Mutating an antibody against a DUF4911 protein

Our target was a DUF4911 domain-containing protein from Syntrophales, possibly just one domain of it. The site spanned two helices, a short stretch of strand and nearby loops, and mixed hydrophobic with acidic side chains.

Target sequence: MIKKWFKLKRNHIAPVQFIVEGYEGMATVSTIDSHSAIIQICIMPDFVQEIVCVMESLKNKYFLEEIKYY

Starting antibody Fv: VH: QVQLQESGPGLVKPSQTLSLTCTVSGYSSTSMGALNWIRQHPGKGLEWIGYIEPSGITYYNPSLKSRVTISRDTSKNQFSLKLSSVTAADTAVYYCARLDVLLPYWGQGTLVTVSS VL: DVVMTQSPLSLPVTLGQPASISCRSSQSLLSSNGLIWLEWFQQRPGQSPRLLIYGASYRHSGVPDRFSGSGSGTDFTLKISRVEAEDVGVYYCYQRLQSPRTFGQGTKLEIK

Predicted structure:
Amino acid sequence: MIKKWFKLKRNHIAPVQFIVEGYEGMATVSTIDSHSAIIQICIMPDFVQEIVCVMESLKNKYFLEEIKYY
Amino acid sequence: QVQLQESGPGLVKPSQTLSLTCTVSGYSSTSMGALNWIRQHPGKGLEWIGYIEPSGITYYNPSLKSRVTISRDTSKNQFSLKLSSVTAADTAVYYCARLDVLLPYWGQGTLVTVSS
Amino acid sequence: DVVMTQSPLSLPVTLGQPASISCRSSQSLLSSNGLIWLEWFQQRPGQSPRLLIYGASYRHSGVPDRFSGSGSGTDFTLKISRVEAEDVGVYYCYQRLQSPRTFGQGTKLEIK
Repeated sequence: MIKKWFKLKRNHIAPVQFIVEGYEGMATVSTIDSHSAIIQICIMPDFVQEIVCVMESLKNKYFLEEIKYY
Repeated sequence: QVQLQESGPGLVKPSQTLSLTCTVSGYSSTSMGALNWIRQHPGKGLEWIGYIEPSGITYYNPSLKSRVTISRDTSKNQFSLKLSSVTAADTAVYYCARLDVLLPYWGQGTLVTVSS
Repeated sequence: DVVMTQSPLSLPVTLGQPASISCRSSQSLLSSNGLIWLEWFQQRPGQSPRLLIYGASYRHSGVPDRFSGSGSGTDFTLKISRVEAEDVGVYYCYQRLQSPRTFGQGTKLEIK
């Protein structure tokens, strides 16, 4: 599993979860901190580029900022 | 924009195999979502047939599982539906569809009539 | 199978008036991560279905705000605040939490 982290607005967490998890078998979304609105995307290794493309397409509408998180 | 187009014979004889192709065009990097087949019987609404994940794993409606095969040709961006041993009850409009929230596109549908 | 039951099956409405369509699922559509996997589709005459609402209450991109969805668990509602002529068609609720994925019977909306 490949992990990536994003900060966004709290009211956008659910829409982004539905969008990403709607791609069956490619990735899952977990909320790391609901107060500061940080999500983790766990990506199947074979689909990293596809999920990156999805996240880029969502960036402006949902104000996604990729962050480093451990 | 993403487009889906069903193609195949509109008339199939009883006991034969219905065979349809779905061709996906448009956005190249985002066209890799799961592909669903759905049919619409006259007067009965919509019935989910099954889908194929990007990984190639298939899921079928148990009511059709013994007769249905969904497959993928990634080199041609094409998907196929085969339904064996058809009867008049299989007469329907057949759709291929992406049911992703981001890219929820349906094909135009193709009528398949099962008749002598 | 999750049975999706719509009411009414036929819905004549006067232009400009509200409309409401009910959908009941035989099992909860709430997933373990708190998401509700209930969707609404619109099929205009002679057209393929299109997505209106996902997650019970979120409008798909480009859907007019006169459409709204609500509900939780097993009881769901689609509302149109002011029906327009272009809203004529059949509306389906749909679940994708359990296999097989299932649709409601459809509600035919007509202008009277």

Numbering runs sequentially along each chain. Antibody residues are marked HC (heavy chain) or LC (light chain), and unmarked residues belong to the target. All structures and binding changes were computed, and none was confirmed by measurement.

The first mutant, HC A34S in CDR-H1, had a higher estimated affinity than the starting design. Alanine had only grazed Glu24, whereas serine hydrogen-bonded to it. A small hydroxyl apparently suited this carboxylate, and the mutant became the parent sequence.

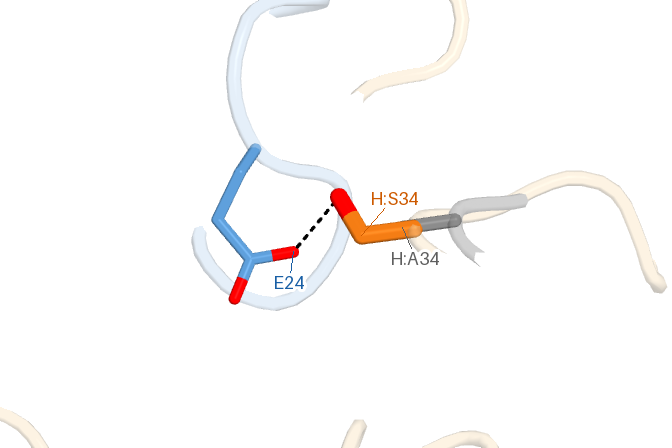
HC A34S beside Glu24, with the old side chain gray, the new one orange and target residues blue. These views use one predicted model apiece and draw its polar contacts as dashes; the description keeps to bonds found in a majority of the models.

Adding LC L35F/Y54D was predicted to make binding far weaker. LC Leu35, in CDR-L1, had rested against Ala14, Gln17 and Phe18, and the framework residue LC Tyr54 against Phe18. The mutant could not be placed reliably, so added bulk and added charge near this ring were both only suspects.

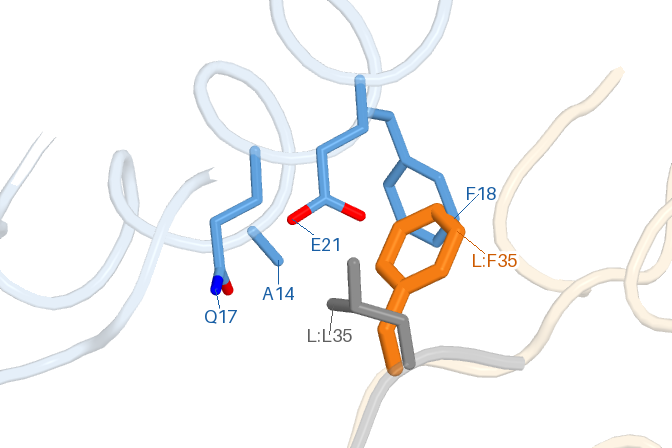
LC L35F laid onto the parent's pose, near Ala14, Gln17, Phe18 and Glu21.

Once LC W37V was made in CDR-L1, the modelled grip was far looser, with no dependable binding pose. Tryptophan had covered Phe18 and Glu21, and valine was probably too small to replace that broad surface.

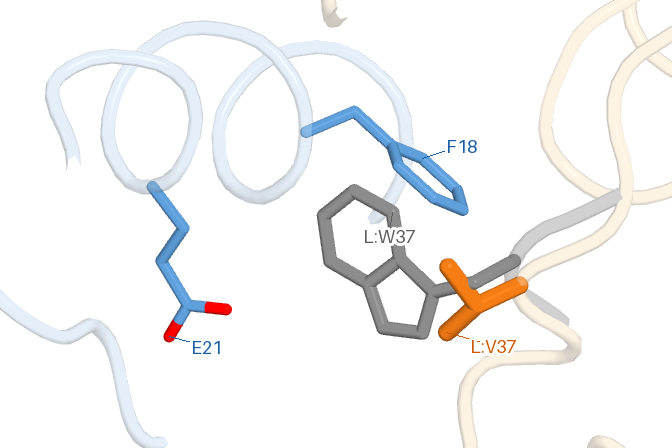
LC W37V beside Phe18 and Glu21.

When we introduced LC N33K in CDR-L1, we saw tighter predicted binding. Asparagine had hydrogen-bonded to Glu21; lysine formed a salt bridge with it and reached the backbone of Val29. Charge and length seemingly outweighed the loss of HC Met32's contact with Glu50, and we carried this mutation forward.

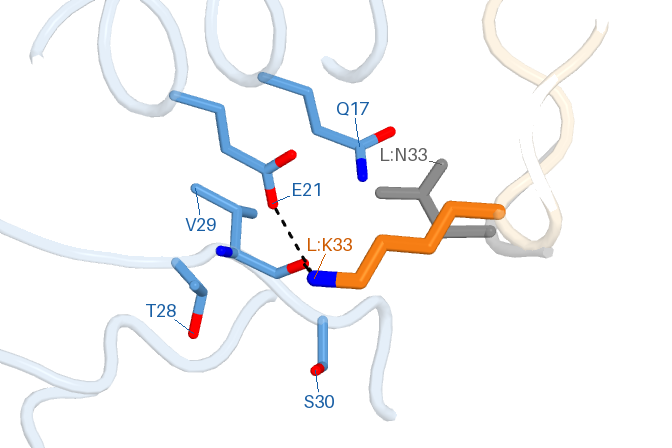
LC N33K among Gln17, Glu21, Thr28, Val29 and Ser30.

According to the prediction, LC G55N made the antibody much worse at holding the target. This CDR-L2 glycine had lain at the edge of Phe18, and the mutant found no convincing pose. Perhaps a side chain had no room there, or the loop needed glycine's flexibility.

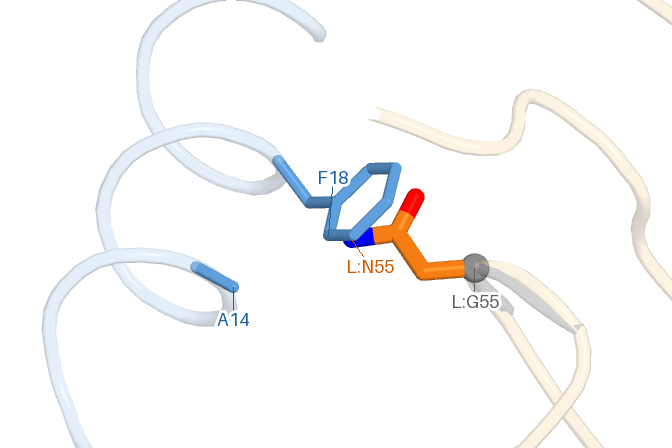
LC G55N laid onto the parent's pose, near Ala14 and Phe18.

For HC S34K with LC G55K, estimated affinity fell far below that of the parent sequence, and no trustworthy complex emerged. Lysines replaced both the serine bonded to Glu24 and the glycine beside Phe18. Losing that glycine had already been costly alone, so the effect of HC Lys34 remained unknown.

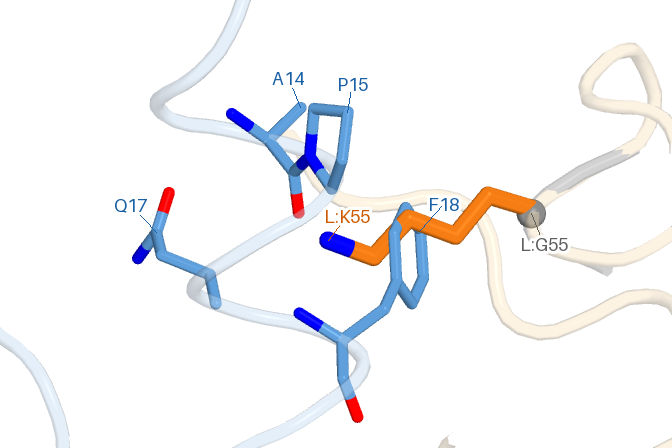
LC G55K laid onto the parent's pose, near Ala14, Pro15, Gln17 and Phe18.

Adding HC E53Q with LC W37Y was expected to weaken binding. In CDR-H2, glutamine lay against Glu24 just as glutamate had. The tyrosine kept tryptophan's contact with Phe18 but gave up Glu21. LC Arg96 also lost its salt bridge to Glu24, and HC Ser55 left Phe47. This mutant could not separate the two mutations' effects.

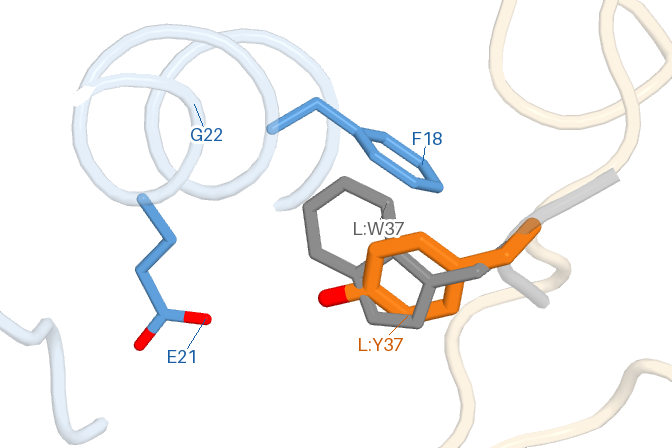
LC W37Y beside Phe18, Glu21 and Gly22.

With HC S34R and LC K33N in place, the computed grip was much looser and the pose uncertain. The mutations removed the serine that bonded to Glu24 and the lysine that held Glu21 and Val29. Our earlier parent had docked well with LC Asn33, which pointed to the arginine, probably too large for serine's place despite its complementary charge.

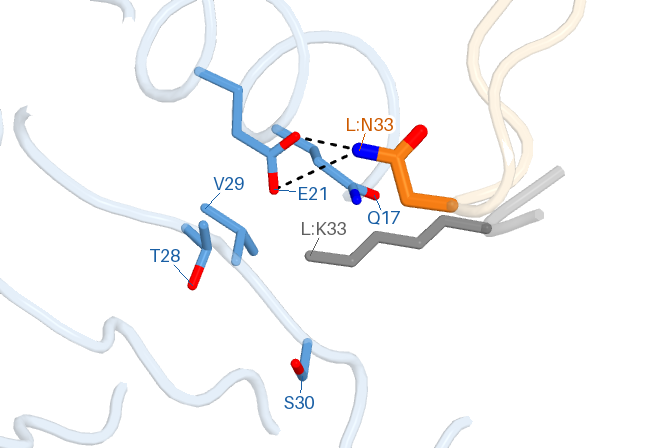
LC K33N among Gln17, Glu21, Thr28, Val29 and Ser30.

On introducing HC D100N with LC S99L, we saw far tighter predicted binding. In CDR-H3, aspartate had simply leaned on Tyr23. Asparagine lay against Gly22 and Tyr23 and hydrogen-bonded to the backbone of Ile19 and Gly22, while HC Arg98 gained packing and a hydrogen bond with Tyr23. An amide can donate to backbone carbonyls, which a carboxylate cannot. LC position 99, in CDR-L3, made no lasting target contact with either residue. The contacts thus pointed to the asparagine, although neither mutation was tested alone. Both entered the parent sequence.

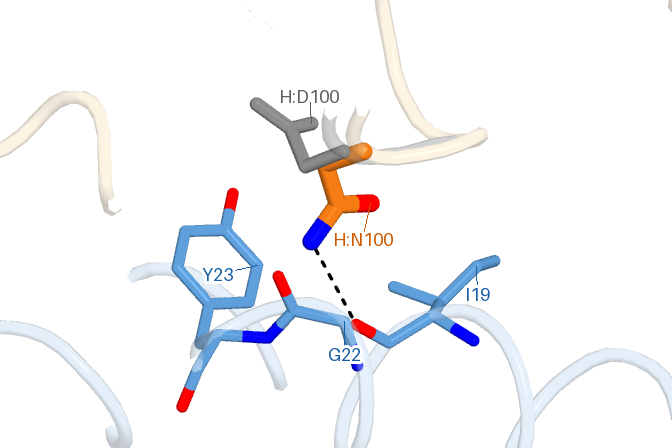
HC D100N beside Ile19, Gly22 and Tyr23.

By the prediction, HC L102D in CDR-H3 left the antibody about as good at holding the target. Leucine had touched Ile19 and Leu58; aspartate kept Ile19, dropped Leu58, and met Tyr23 with packing and a hydrogen bond. LC Ser61 gained a hydrogen bond to Lys61, and LC Arg96 to the Gly22 backbone, but HC Asn100 lost part of its hold and HC Val101 left Phe18. The changes seemed to cancel, and we kept leucine.

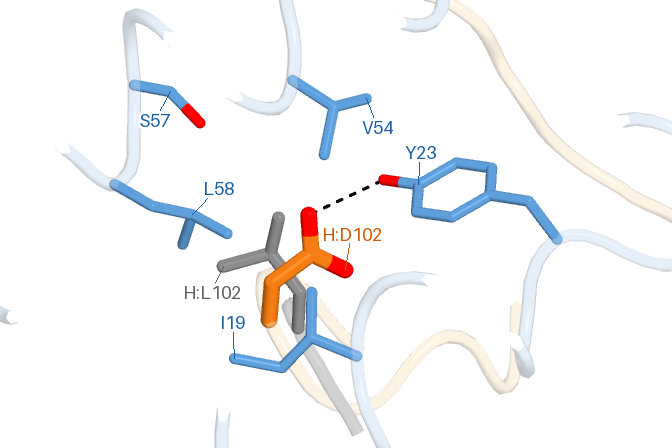
HC L102D among Ile19, Tyr23, Val54, Ser57 and Leu58.

The affinity of HC G33R with LC L35F was estimated to be far lower than the parent's. The CDR-H1 glycine had skimmed Tyr23 and Met26, and the leucine had fitted against Ala14, Gln17 and Phe18. Either larger residue might have crowded the interface, but without a credible pose we could not tell which.

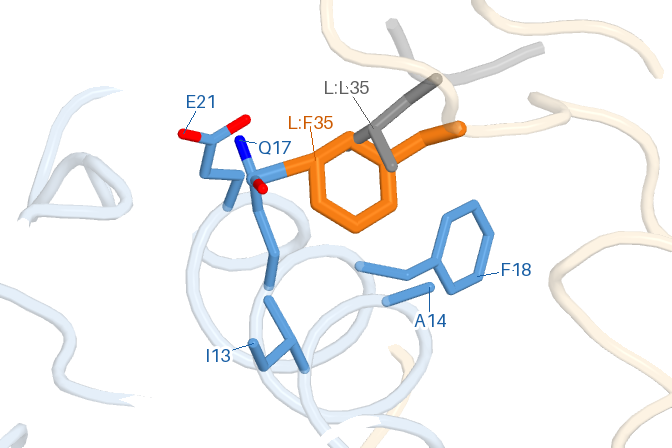
LC L35F near Ile13, Ala14, Gln17, Phe18 and Glu21.

Adding LC W37Y alone was predicted to make binding weaker. Tyrosine still lay on Phe18, but this time traded tryptophan's packing on Glu21 for a hydrogen bond. Together with the valine result, this suggested that a large ring surface mattered more here than a polar bond.

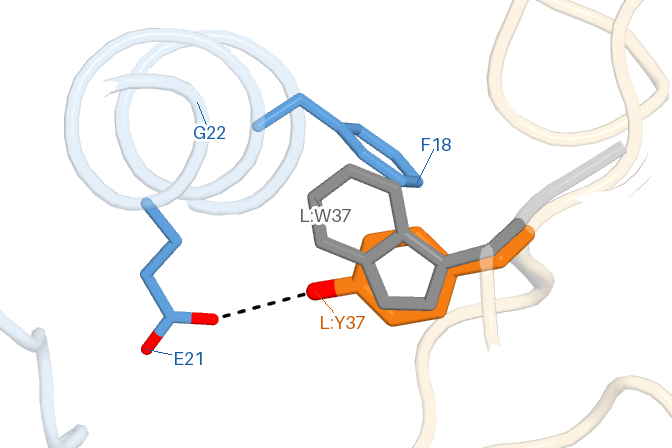
LC W37Y beside Phe18, Glu21 and Gly22.

Once LC I36L was made in CDR-L1, the modelled grip was about as tight as before. Both isomers only brushed Phe18, which likely explained the indifference. LC Arg96 gained a hydrogen bond to the Gly22 backbone without clear benefit, and the parent sequence stood.

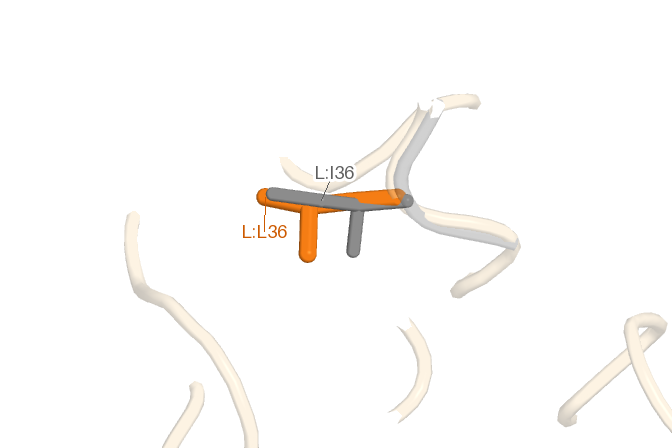
LC I36L, with no target residue close enough to be drawn.

When we introduced LC K33Y, predicted binding loosened. The salt bridge to Glu21 and the bond to the Val29 backbone disappeared, leaving tyrosine in faint contact with Gln17, and HC Arg98 no longer packed against Tyr23. A neutral ring apparently could not stand in for a flexible, charged side chain.

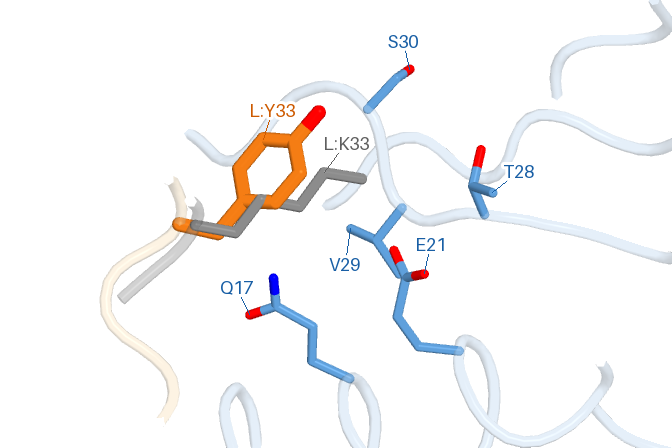
LC K33Y among Gln17, Glu21, Thr28, Val29 and Ser30.

According to the prediction, LC L35F/Y54R made the antibody far worse at holding the target, with no well-defined pose. Both original residues had bordered Phe18, and the leucine also Ala14 and Gln17. Every mutant containing LC Phe35 had fared this way, but always alongside another mutation, so its share was unresolved.

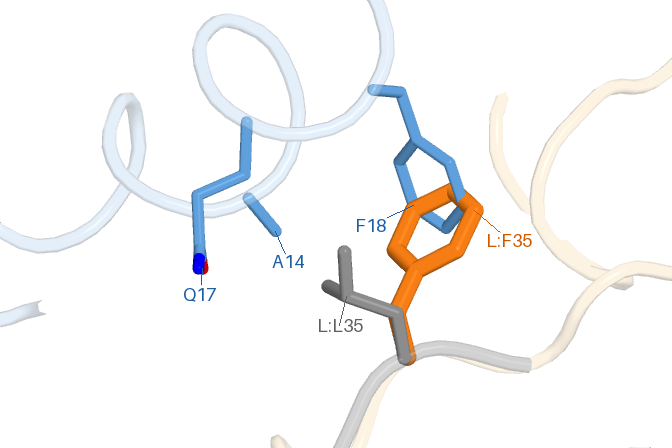
LC L35F laid onto the parent's pose, near Ala14, Gln17 and Phe18.

For HC G33E with LC Y54R, estimated affinity was much lower than that of the parent sequence. Charged residues replaced the glycine near Tyr23 and Met26 and the tyrosine on Phe18. Either might have disturbed these largely nonpolar contacts, but the complex was too uncertain to show how.

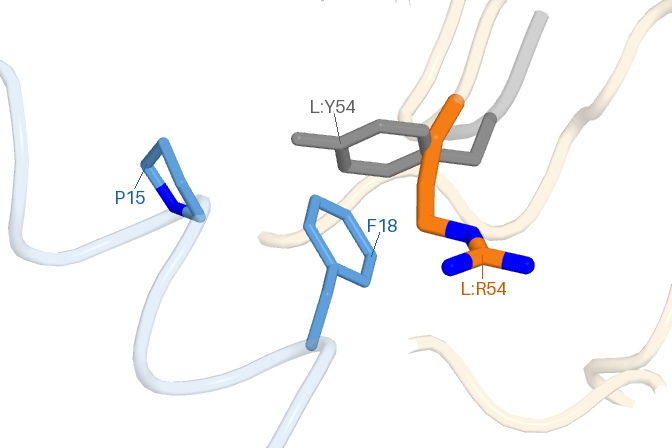
LC Y54R beside Pro15 and Phe18.

The best design overall therefore carried HC A34S/D100N and LC N33K/S99L. It had a confidently modelled interface and was predicted to bind far better than the starting antibody.

Final sequence: VH: QVQLQESGPGLVKPSQTLSLTCTVSGYSSTSMGSLNWIRQHPGKGLEWIGYIEPSGITYYNPSLKSRVTISRDTSKNQFSLKLSSVTAADTAVYYCARLNVLLPYWGQGTLVTVSS VL: DVVMTQSPLSLPVTLGQPASISCRSSQSLLSSKGLIWLEWFQQRPGQSPRLLIYGASYRHSGVPDRFSGSGSGTDFTLKISRVEAEDVGVYYCYQRLQLPRTFGQGTKLEIK

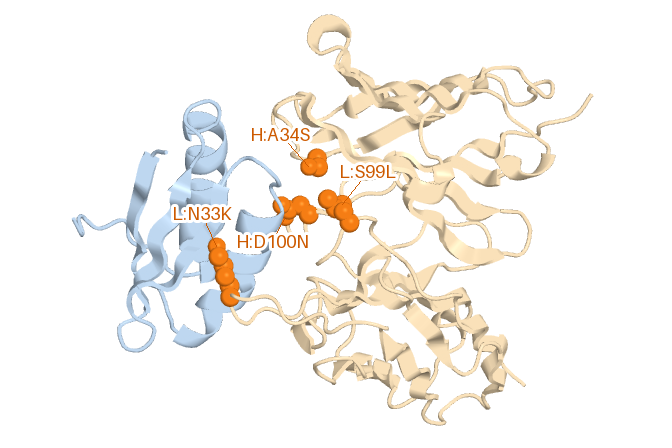
The final complex, with the target pale blue, the antibody pale orange and side chains that differ from the start as orange spheres.

So what did this target want? The predictions favored a hydrophobic and aromatic cradle around Phe18, built from LC Leu35, Trp37, Tyr54 and Tyr58 and HC Val101, with tryptophan preferred at LC 37. For the acidic residues, they favored lysine at LC 33 facing Glu21, and a small hydroxyl at HC 34 facing Glu24, which also paired with LC Arg96 and Arg101. Near Ile19, Gly22 and Tyr23, the favored design offered a neutral amide at HC 100, supported by HC Arg98 and accompanied by LC Leu99. HC Pro54 covered Met26 and Phe47, while HC 102 and LC 36 each tolerated the substitution tried.

The predictions argued against shrinking LC Trp37, replacing LC Gly55, or putting a long basic residue at HC 34. Phenylalanine at LC 35 and charges at LC 54 or HC 33 also looked best avoided, though that evidence came only from paired mutations.